# Refining a Nanobody Against an Hsp90-Activator-Like Domain

A tyrosine on a helix sets the character of this binding site. Its ring offers a broad nonpolar face, and its hydroxyl offers a chance to hydrogen bond. The target is the Activator of Hsp90 ATPase homologue 1/2-like C-terminal domain-containing protein from Arenimonas malthae, possibly one domain of it. The binder is a nanobody, a single antibody domain that reaches its target mainly through three loops, CDR1 to CDR3.

Structures and binding verdicts alike are computed from predicted interfaces; nothing here is measured.

Target sequence: MGKEVVLAAAPARVFAALVEPAQLTAFWPFTAVESSGVVGGPIVFHGEVGGEAFTDHGVIEAFEPARHFRYRYWSTNHGTEDRPENRMVVDYRLQAEGEGCRLSVTHENLLDAGRVAMMGGVWDYLLGQLRSHVESASVG

Starting binder sequence: EVQLVESGGGLVQAGGSLRLSCAASGSISRSSFLGWYRQAPGKQRVVVASIDPDGNTDYSNSVKGRFTISRDNAKNTVYLQMNSLKPEDTAVYYCWLVTLSFYDYWGQGTQVTVSS

A model of the two together, with the target as the first chain:
């Protein structure tokens, strides 16, 4: 699954929104995010589905301010064992475009063509939430 | 654990209508996508319709203008109104839910058969 959008916000502002736990929980439905902010370090997402708490565990693979953020993660919902080959990957690449940012997103190793199709719509919605967050934050 | 149960399938003549329902056992979050996919005999499953947390809908080209998806969060239910049914709409129809945290759930399916 891959998406590309142009945001009316500088790459540094977009990057901060994607990597800072306080910003992530402001526009995405996680109850908490714990991030090491270093390559090889953990990133952990906490949330709730149907009134039941969940925790997804990952490792940061790229952390290049204003340019590249990538992590590999696993979730009990995947229906697999937590092994490296079963982890999914989220990759964000940022490029300056005028005064804005070209953001490229991939969500890899989804394992199922139906899931790939569905995640396209989910990502379109999530990227809309990101746009509202970074383009409305004119003070800060 | 979210569980999804479909109903409303059956046999109908071409040109007819059916309404599918999908009830969720847990509370449907306003942060969830809901949808329907179908699988015809010997074919891969395909997404038919989806509805996002804001109520925006999306449809496959083969059903646009004939099918309508809707959701009732108070009843934890998603619906698919299927009009002007054709024999090629014959399939098992599955309800699905996916959260914005990428958790996905599937129903067991309901058979729809459209006779010529």
């Amino acid at each position: 699954m891959g998406k590309e959008v142009v945001l009316a916000a500088a790459p540094a502002r977009v990057f901060a929104a994607l990597v800072e736990p306080a910003q992530l929980t402001a526009f995405w439905p996680f109850t908490a995010v714990e991030s090491s902010g270093v390559v090889g370090g953990p990133i952990v997402f906490h949330g709730e589905v149907g009134g039941e708490a969940f925790t997804d565990h990952g490792v940061i693979e790229a952390f290049e301010p204003a340019r590249h953020f990538r992590y590999r993660y696993w979730s009990t919902n995947h229906g697999t064992e937590d092994r490296p080959e079963n982890r999914m990957v989220v990759d964000y690449r940022l490029q300056a475009e005028g005064e804005g940012c070209r953001l490229s997103v991939t969500h890899e190793n989804l394992l199922d063509a139906g899931r790939v199709a569905m995640m396209g719509g989910v990502w379109d919605y999530l990227l809309g939430q990101l746009r509202s967050h970074v383009e409305s934050a004119s003070v800060g | 654990e979210v569980q999804l149960v479909e109903s409303g399938g059956g046999l109908v003549q071409a040109g007819g209508s059916l309404r599918l329902s999908c009830a969720a056992s847990g509370s449907i979050s306003r942060s969830s996508f809901l949808g329907w996919y179908r699988q015809a005999p010997g074919k891969q499953r395909v997404v038919v319709a989806s509805i996002d947390p804001d109520g925006n809908t999306d449809y496959s080209n083969s059903v646009k203008g004939r099918f309508t998806i809707s959701r009732d969060n108070a009843k934890n239910t998603v619906y698919l109104q299927m009009n002007s049914l054709k024999p090629e709409d014959t399939a098992v129809y599955y309800c699905w839910l996916v959260t914005l945290s990428f958790y996905d759930y599937w129903g067991q399916g309901t058979q729809v058969t459209v006779s010529s």

Numbering runs sequentially along each chain. The tyrosine is target Tyr125. In the starting model, binder Phe33, Asp52, Pro53, Asp54 and Leu100 all touch it. Nearby, binder Phe102 sits among target His107, Met119, Val122, Trp123 and Leu126. At another edge, binder Tyr103 hydrogen bonds to target Asp56 and Ser75, while binder Asp104 forms a salt bridge with target Arg115.

Each trial changes the parent sequence, meaning the best design so far. A variant becomes the new parent only if it is predicted to bind better.

## 1. S31N and F33L

Together, the CDR1 replacements S31N and F33L are predicted to improve binding, so both are carried forward. Ser31 touches target Pro29, and Asn31 does the same. Phe33 lies against target Gly121, Val122 and Tyr125; Leu33 keeps the first two and gives up the tyrosine. Binder Tyr37 also gains contact with target Met118. A compact aliphatic side chain may suit the Gly121 and Val122 surface better than a broad ring, but the pair is tested together, so neither replacement can claim the gain.

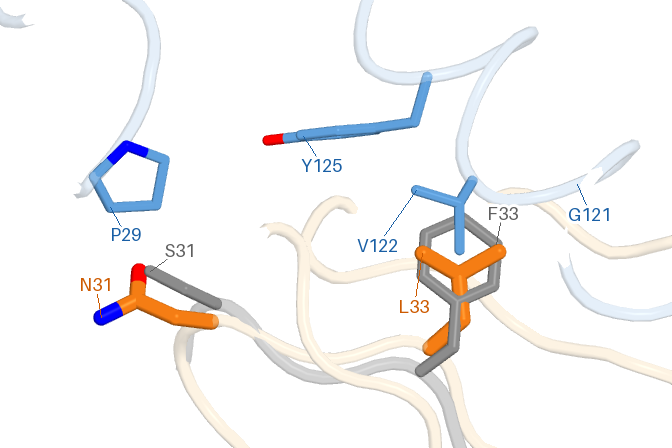
Old side chains in gray and new ones in orange show S31N and F33L beside target residues Pro29, Gly121, Val122 and Tyr125 in blue. In every panel, a dashed line is a polar contact in that particular model; the discussion ignores those that don't recur across predictions.

## 2. S101T

Relative to the parent sequence, S101T is predicted to make the nanobody a better binder of the target, and it joins the parent. Ser101, in CDR3, sits against target Phe30 and Phe54. Thr101 keeps both and adds Pro29. The likely reason is the extra methyl group of threonine, which gives these nonpolar neighbors more surface to meet. This replacement is made alone, so the predicted gain belongs to it.

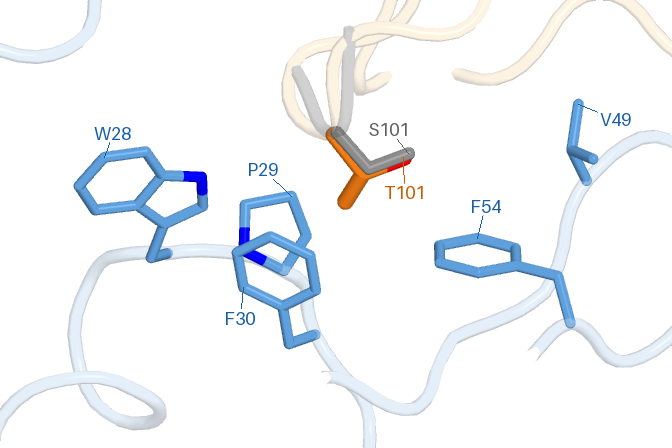
S101T is shown with target residues Trp28, Pro29, Phe30, Val49 and Phe54.

## 3. N31I

Modelled scoring of N31I against the target places it far below the parent sequence, which stays unchanged. Ile31 still touches target Pro29, just as Asn31 does. Around it, binder Arg45 gains a salt bridge with target Asp112, but Leu100 loses its backbone hydrogen bond to target Trp28, and Phe102 loses contact with that same tryptophan. Isoleucine removes the polar group of asparagine, which may matter here, although the direct contact at position 31 does not explain so large a drop.

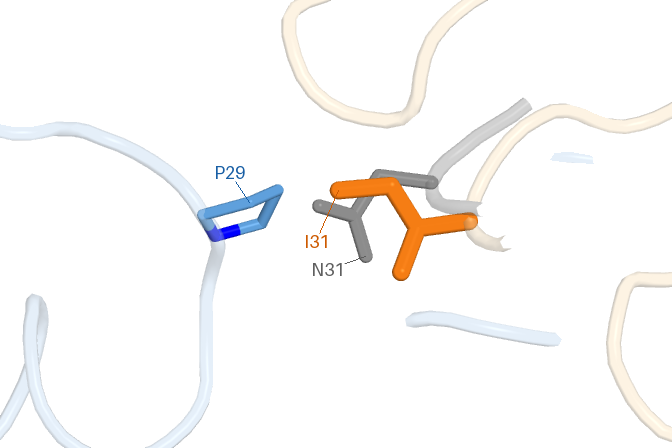
N31I is shown beside target residue Pro29.

## 4. F102Y

F102Y on the target: a probable impairment, and a large one by prediction. The parent sequence keeps Phe102. That CDR3 ring touches target Trp28, His107, Met119, Val122, Trp123 and Leu126, while Tyr102 retains only His107 and Met119. Three hydrogen bonds elsewhere also disappear: Asp54 to Tyr125, the Leu100 backbone to Trp28, and Tyr103 to Asp56. The two side chains differ by one hydroxyl, so the probable cause is polarity placed in a largely nonpolar pocket.

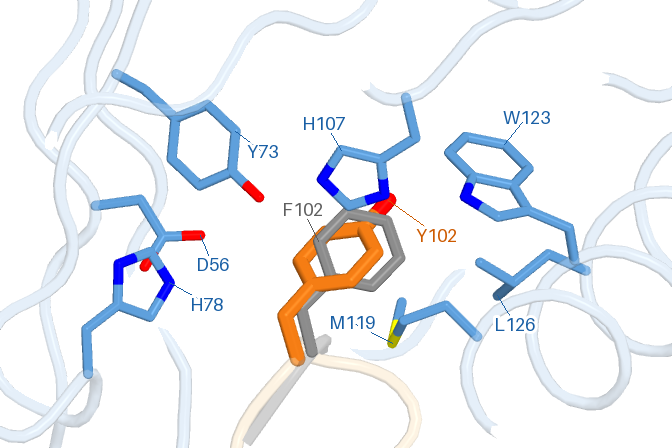
F102Y is shown with target residues Asp56, Tyr73, His78, His107, Met119, Trp123 and Leu126.

## 5. S50Y and V98F

The variant carrying S50Y and V98F is predicted to keep its affinity, roughly matching the parent sequence, which is retained. Ser50, in CDR2, has no lasting contact with the target; Tyr50 reaches Met118 and Gly121. In CDR3, Val98 touches Met118, Met119 and Val122, and Phe98 adds Arg115. Both positions therefore gain contacts without a predicted gain in binding. The contacts do not say why, and a benefit from one replacement could be hiding a cost from the other.

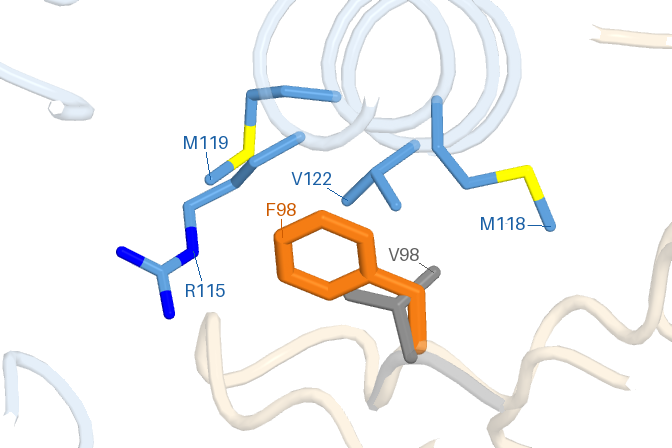
V98F is shown with target residues Arg115, Met118, Met119 and Val122.

## 6. S50M and T99M

In comparison to the parent sequence, the binder carrying S50M and T99M shows a large predicted loss of affinity, and neither replacement is kept. Met50 gains contact with target Gly121. Met99 stays against target Val49, as Thr99 does. The losses lie next door: the Leu100 backbone hydrogen bond to Trp28, the Phe102 contact with Trp28, and the Tyr103 hydrogen bond to Asp56. Methionine is longer than either residue it replaces, so crowding may disturb these neighbors, but the pair leaves the source unresolved.

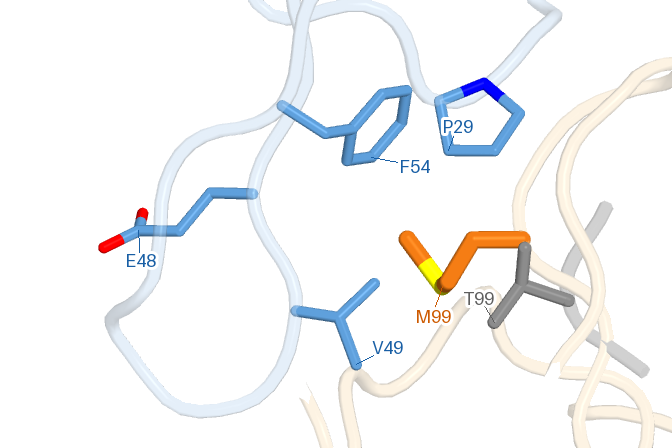
T99M is shown with target residues Pro29, Glu48, Val49 and Phe54.

## 7. N31W and L100I

N31W and L100I together are predicted to weaken binding greatly, so the parent sequence stands. Trp31 spreads over target Phe27, Trp28, Pro29, Tyr125 and Gln129, far more than Asn31 touches. Ile100 keeps Pro29 and Leu126 but loses Tyr125 and the backbone hydrogen bond to Trp28. Thr101 gives up Pro29 and Phe30 while gaining a hydrogen bond to Asn77, and Asp54 no longer hydrogen bonds to Tyr125. New contacts from a bulky indole may come at the expense of an established fit, though the two replacements cannot be separated.

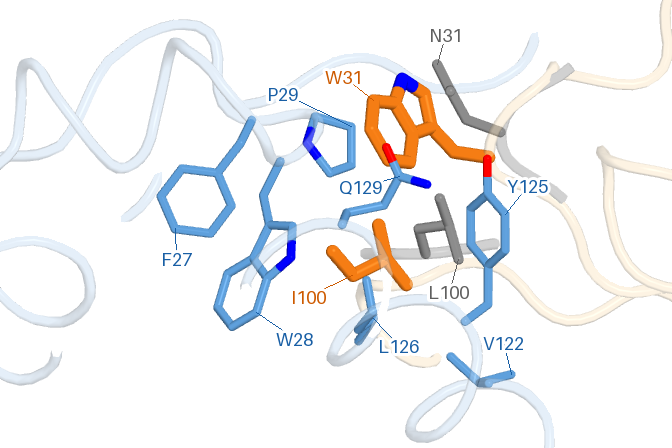
N31W and L100I are shown with target residues Phe27, Trp28, Pro29, Val122, Tyr125, Leu126 and Gln129.

## 8. L33G and D104R

Relative to the parent sequence, L33G with D104R is predicted to make a far poorer binder of the target, and the parent is unchanged. Leu33 covers target Gly121 and Val122, while Asp104 pairs with target Arg115 and hydrogen bonds to Asn77 through its backbone. The model gives no dependable placement for either new residue. Arg104 would bring positive charge toward positive Arg115, a plausible source of repulsion, but glycine also removes the side chain at position 33, so the blame stays shared.

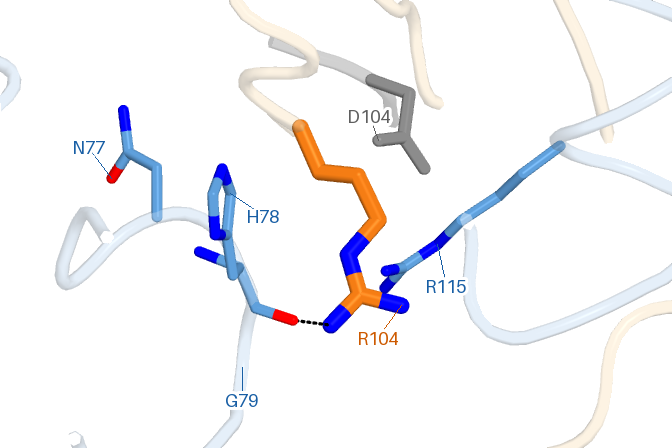
D104R is shown with target residues Asn77, His78, Gly79 and Arg115.

## 9. L33F and Y105N

Predicted scoring of L33F with Y105N against the target places the variant below the parent sequence, which is kept. Phe33 holds Gly121 and Val122 and regains Tyr125. Asn105 loses the contact that Tyr105 makes with target Val49, though binder Val2 now reaches that valine and Arg45 gains a salt bridge with Asp112. Tyr103 loses Phe54 and its contacts with Asp56, including a hydrogen bond. Small, polar asparagine is probably a weak substitute for an aromatic ring near valine, but L33F may also contribute.

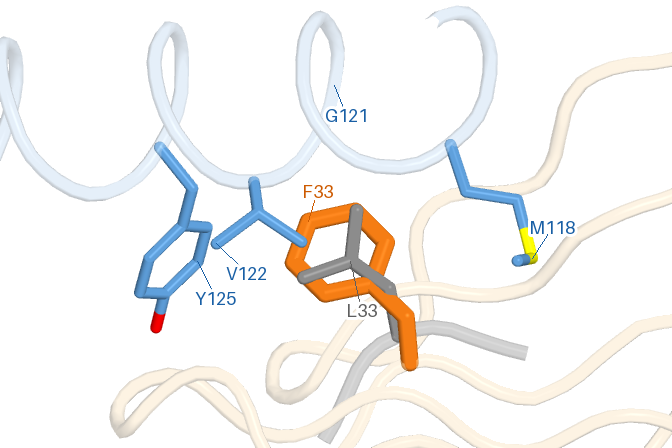
L33F is shown with target residues Met118, Gly121, Val122 and Tyr125.

## 10. S50I and L100Y

S50I and L100Y on the target: a probable impairment, predicted to be large, leaving the parent sequence in place. Ile50 gains Tyr125. Tyr100 reaches Trp28, Phe30 and Leu126 but loses Pro29, Tyr125 and the backbone hydrogen bond to Trp28. The whole binder also shifts in the model: Leu33 leaves Gly121 and Val122, Pro53 leaves Tyr125, and Ser29 and Asn31 form side-chain hydrogen bonds to the backbone of target Glu48. The larger tyrosine may not fit leucine's space, though S50I could also drive the shift.

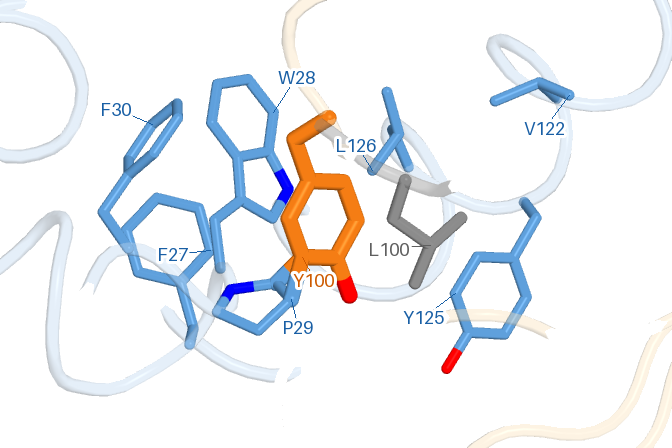
L100Y is shown with target residues Phe27, Trp28, Pro29, Phe30, Val122, Tyr125 and Leu126.

## 11. L33Y

The L33Y variant of the binder is predicted to lose affinity, so the parent sequence keeps Leu33. Tyr33 touches the same target residues, Gly121 and Val122, and Arg45 even gains a salt bridge with Asp112. The contact list therefore does not explain the result. One reasonable inference is that a large ring suits this small nonpolar patch less well than leucine does. No other replacement is present, so the predicted loss belongs to L33Y.

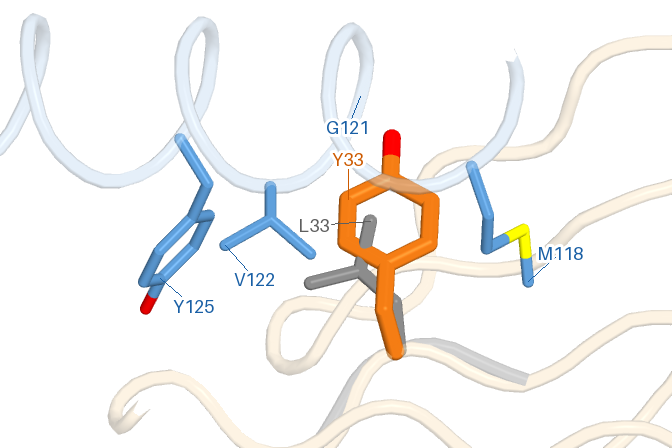
L33Y is shown with target residues Met118, Gly121, Val122 and Tyr125.

## 12. W96R and Y105S

In comparison to the parent sequence, the binder carrying W96R and Y105S shows a large predicted loss of affinity; the parent remains. Trp96 rests against target Met118. Arg96 leaves it, hydrogen bonds to the backbone of Gly114 and lies against Arg115, where like charges probably repel. Ser105 loses Tyr105's contact with Val49, and the Asp104 backbone hydrogen bond to Asn77 disappears. The shares of the two replacements remain unknown.

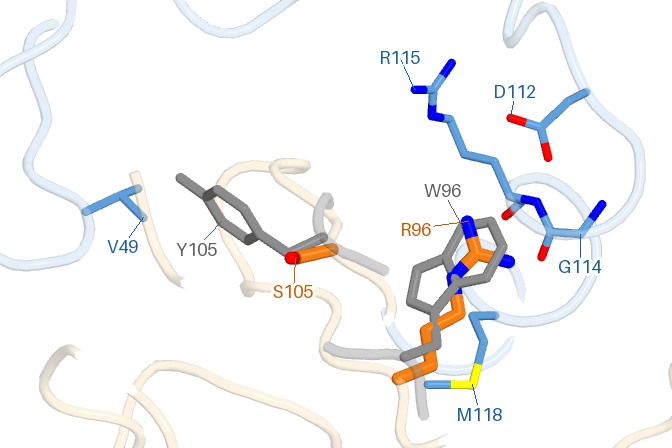
W96R and Y105S are shown with target residues Val49, Asp112, Gly114, Arg115 and Met118.

## 13. D52I and W96E

D52I and W96E together are predicted to weaken binding greatly, and neither enters the parent sequence. Asp52 touches target Tyr125, and Trp96 touches target Met118. Neither new residue can be placed reliably, so there are no new contacts to interpret. Glutamate offers a short, charged chain where a broad aromatic surface met methionine, which may be a poor exchange, but D52I could be equally responsible.

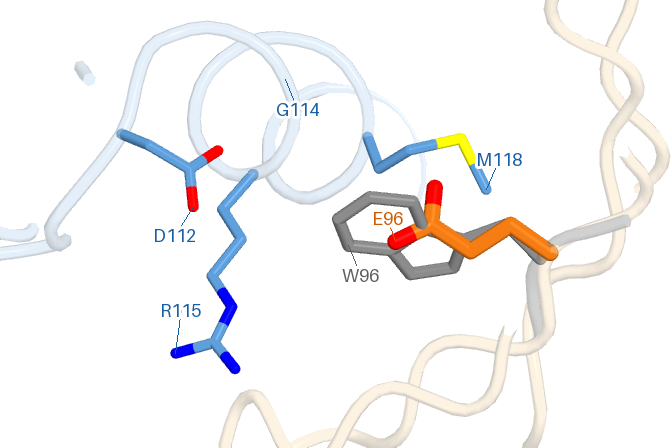
W96E is shown with target residues Asp112, Gly114, Arg115 and Met118.

## 14. W96K and Y103W

Relative to the parent sequence, W96K with Y103W is predicted to make a better binder of the target, and both replacements are carried forward. Lys96 keeps Met118 and adds Gly114; its long hydrocarbon chain plausibly allows this despite the charge at its end. Trp103 retains Val49, Phe54, Asn77 and the hydrogen bonds to Asp56 and Ser75. Binder Tyr37 gains Ala117 and Trp106 gains Gly114, although Asp104 now lies near like-charged Asp112. The gain belongs to the pair, not to either residue alone.

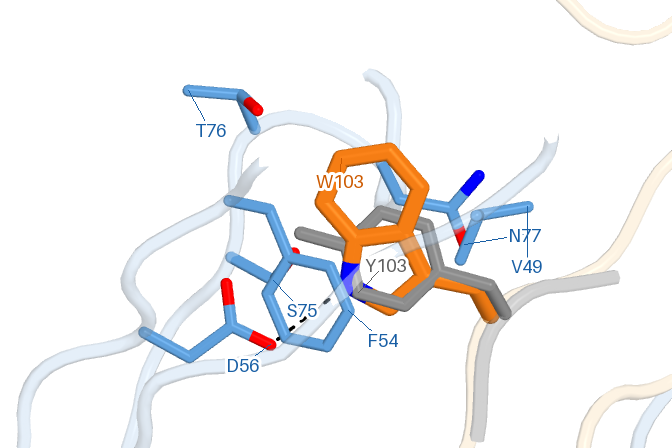
Y103W is shown with target residues Val49, Phe54, Asp56, Ser75, Thr76 and Asn77.

## 15. L100V and W103F

Modelled scoring of L100V with W103F against the target places it far below the parent sequence, which is unchanged. Leu100 touches Pro29, Tyr125 and Leu126 and hydrogen bonds to Trp28 through its backbone. Trp103 combines aromatic contact with hydrogen bonds to Asp56 and Ser75. Neither replacement has a trustworthy position in the model. Phenylalanine's side chain cannot hydrogen bond as tryptophan's does, a likely cost here, but shortening Leu100 may matter too.

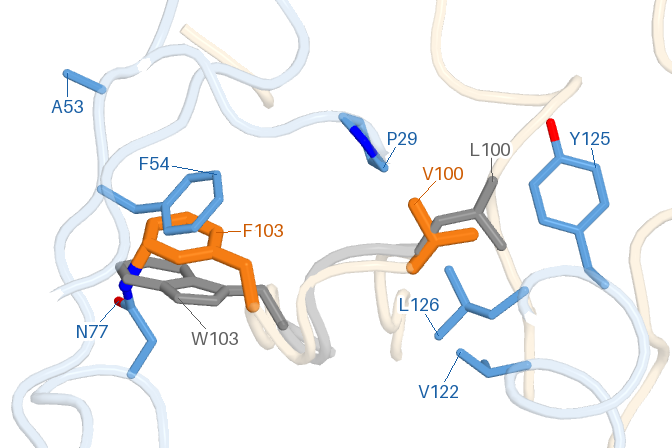
L100V and W103F are shown with target residues Pro29, Ala53, Phe54, Asn77, Val122, Tyr125 and Leu126.

## The final design

The overall best is the variant from trial 14, which combines S31N, F33L, W96K, S101T and Y103W. It is predicted to bind far better than the starting design, and its modelled interface is confident.

Final binder sequence: EVQLVESGGGLVQAGGSLRLSCAASGSISRNSLLGWYRQAPGKQRVVVASIDPDGNTDYSNSVKGRFTISRDNAKNTVYLQMNSLKPEDTAVYYCKLVTLTFWDYWGQGTQVTVSS

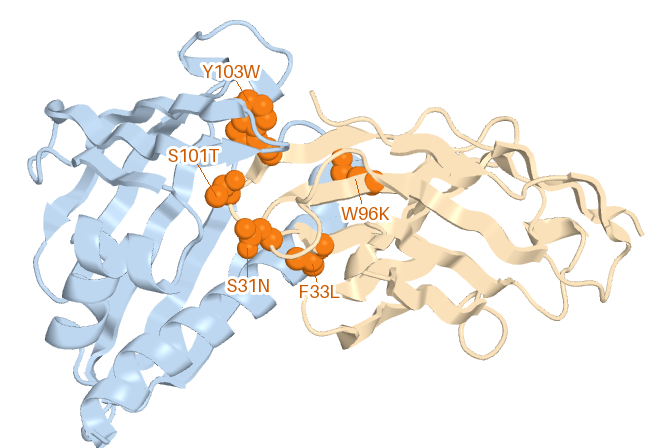
The whole final complex shows the target in pale blue and the binder in pale orange, with side chains that differ from the start as orange spheres.

## What this target wants from a binder

The predictions favor a nonpolar CDR3 core. Phe102 is the clearest case, since adding a single hydroxyl costs a great deal. Leu100 also appears well matched to Pro29, Tyr125 and Leu126: isoleucine, tyrosine and valine all accompany large predicted losses, though always with a second replacement. Threonine is favored at position 101, beside Pro29, Phe30 and Phe54.

In CDR1, the predictions favor leucine at position 33 over tyrosine, and probably over phenylalanine. At position 31 they favor asparagine over isoleucine, while tryptophan does poorly in a pair.

At the polar edge, position 103 seems to want an aromatic side chain that can also hydrogen bond to Asp56 and Ser75. Asp104 suits Arg115, and reversing its charge looks unwise. Lysine is the favored choice tried at position 96, where arginine and glutamate both appear in poor pairs. Tyr105 is best kept near Val49, with the same caution about paired evidence.

Finally, added contact is not the same as added affinity. Larger residues at position 50 reach the target without any predicted benefit, and Trp31 touches much more of it in a variant that fares far worse. The predictions favor preserving the fit of the core before extending its edges.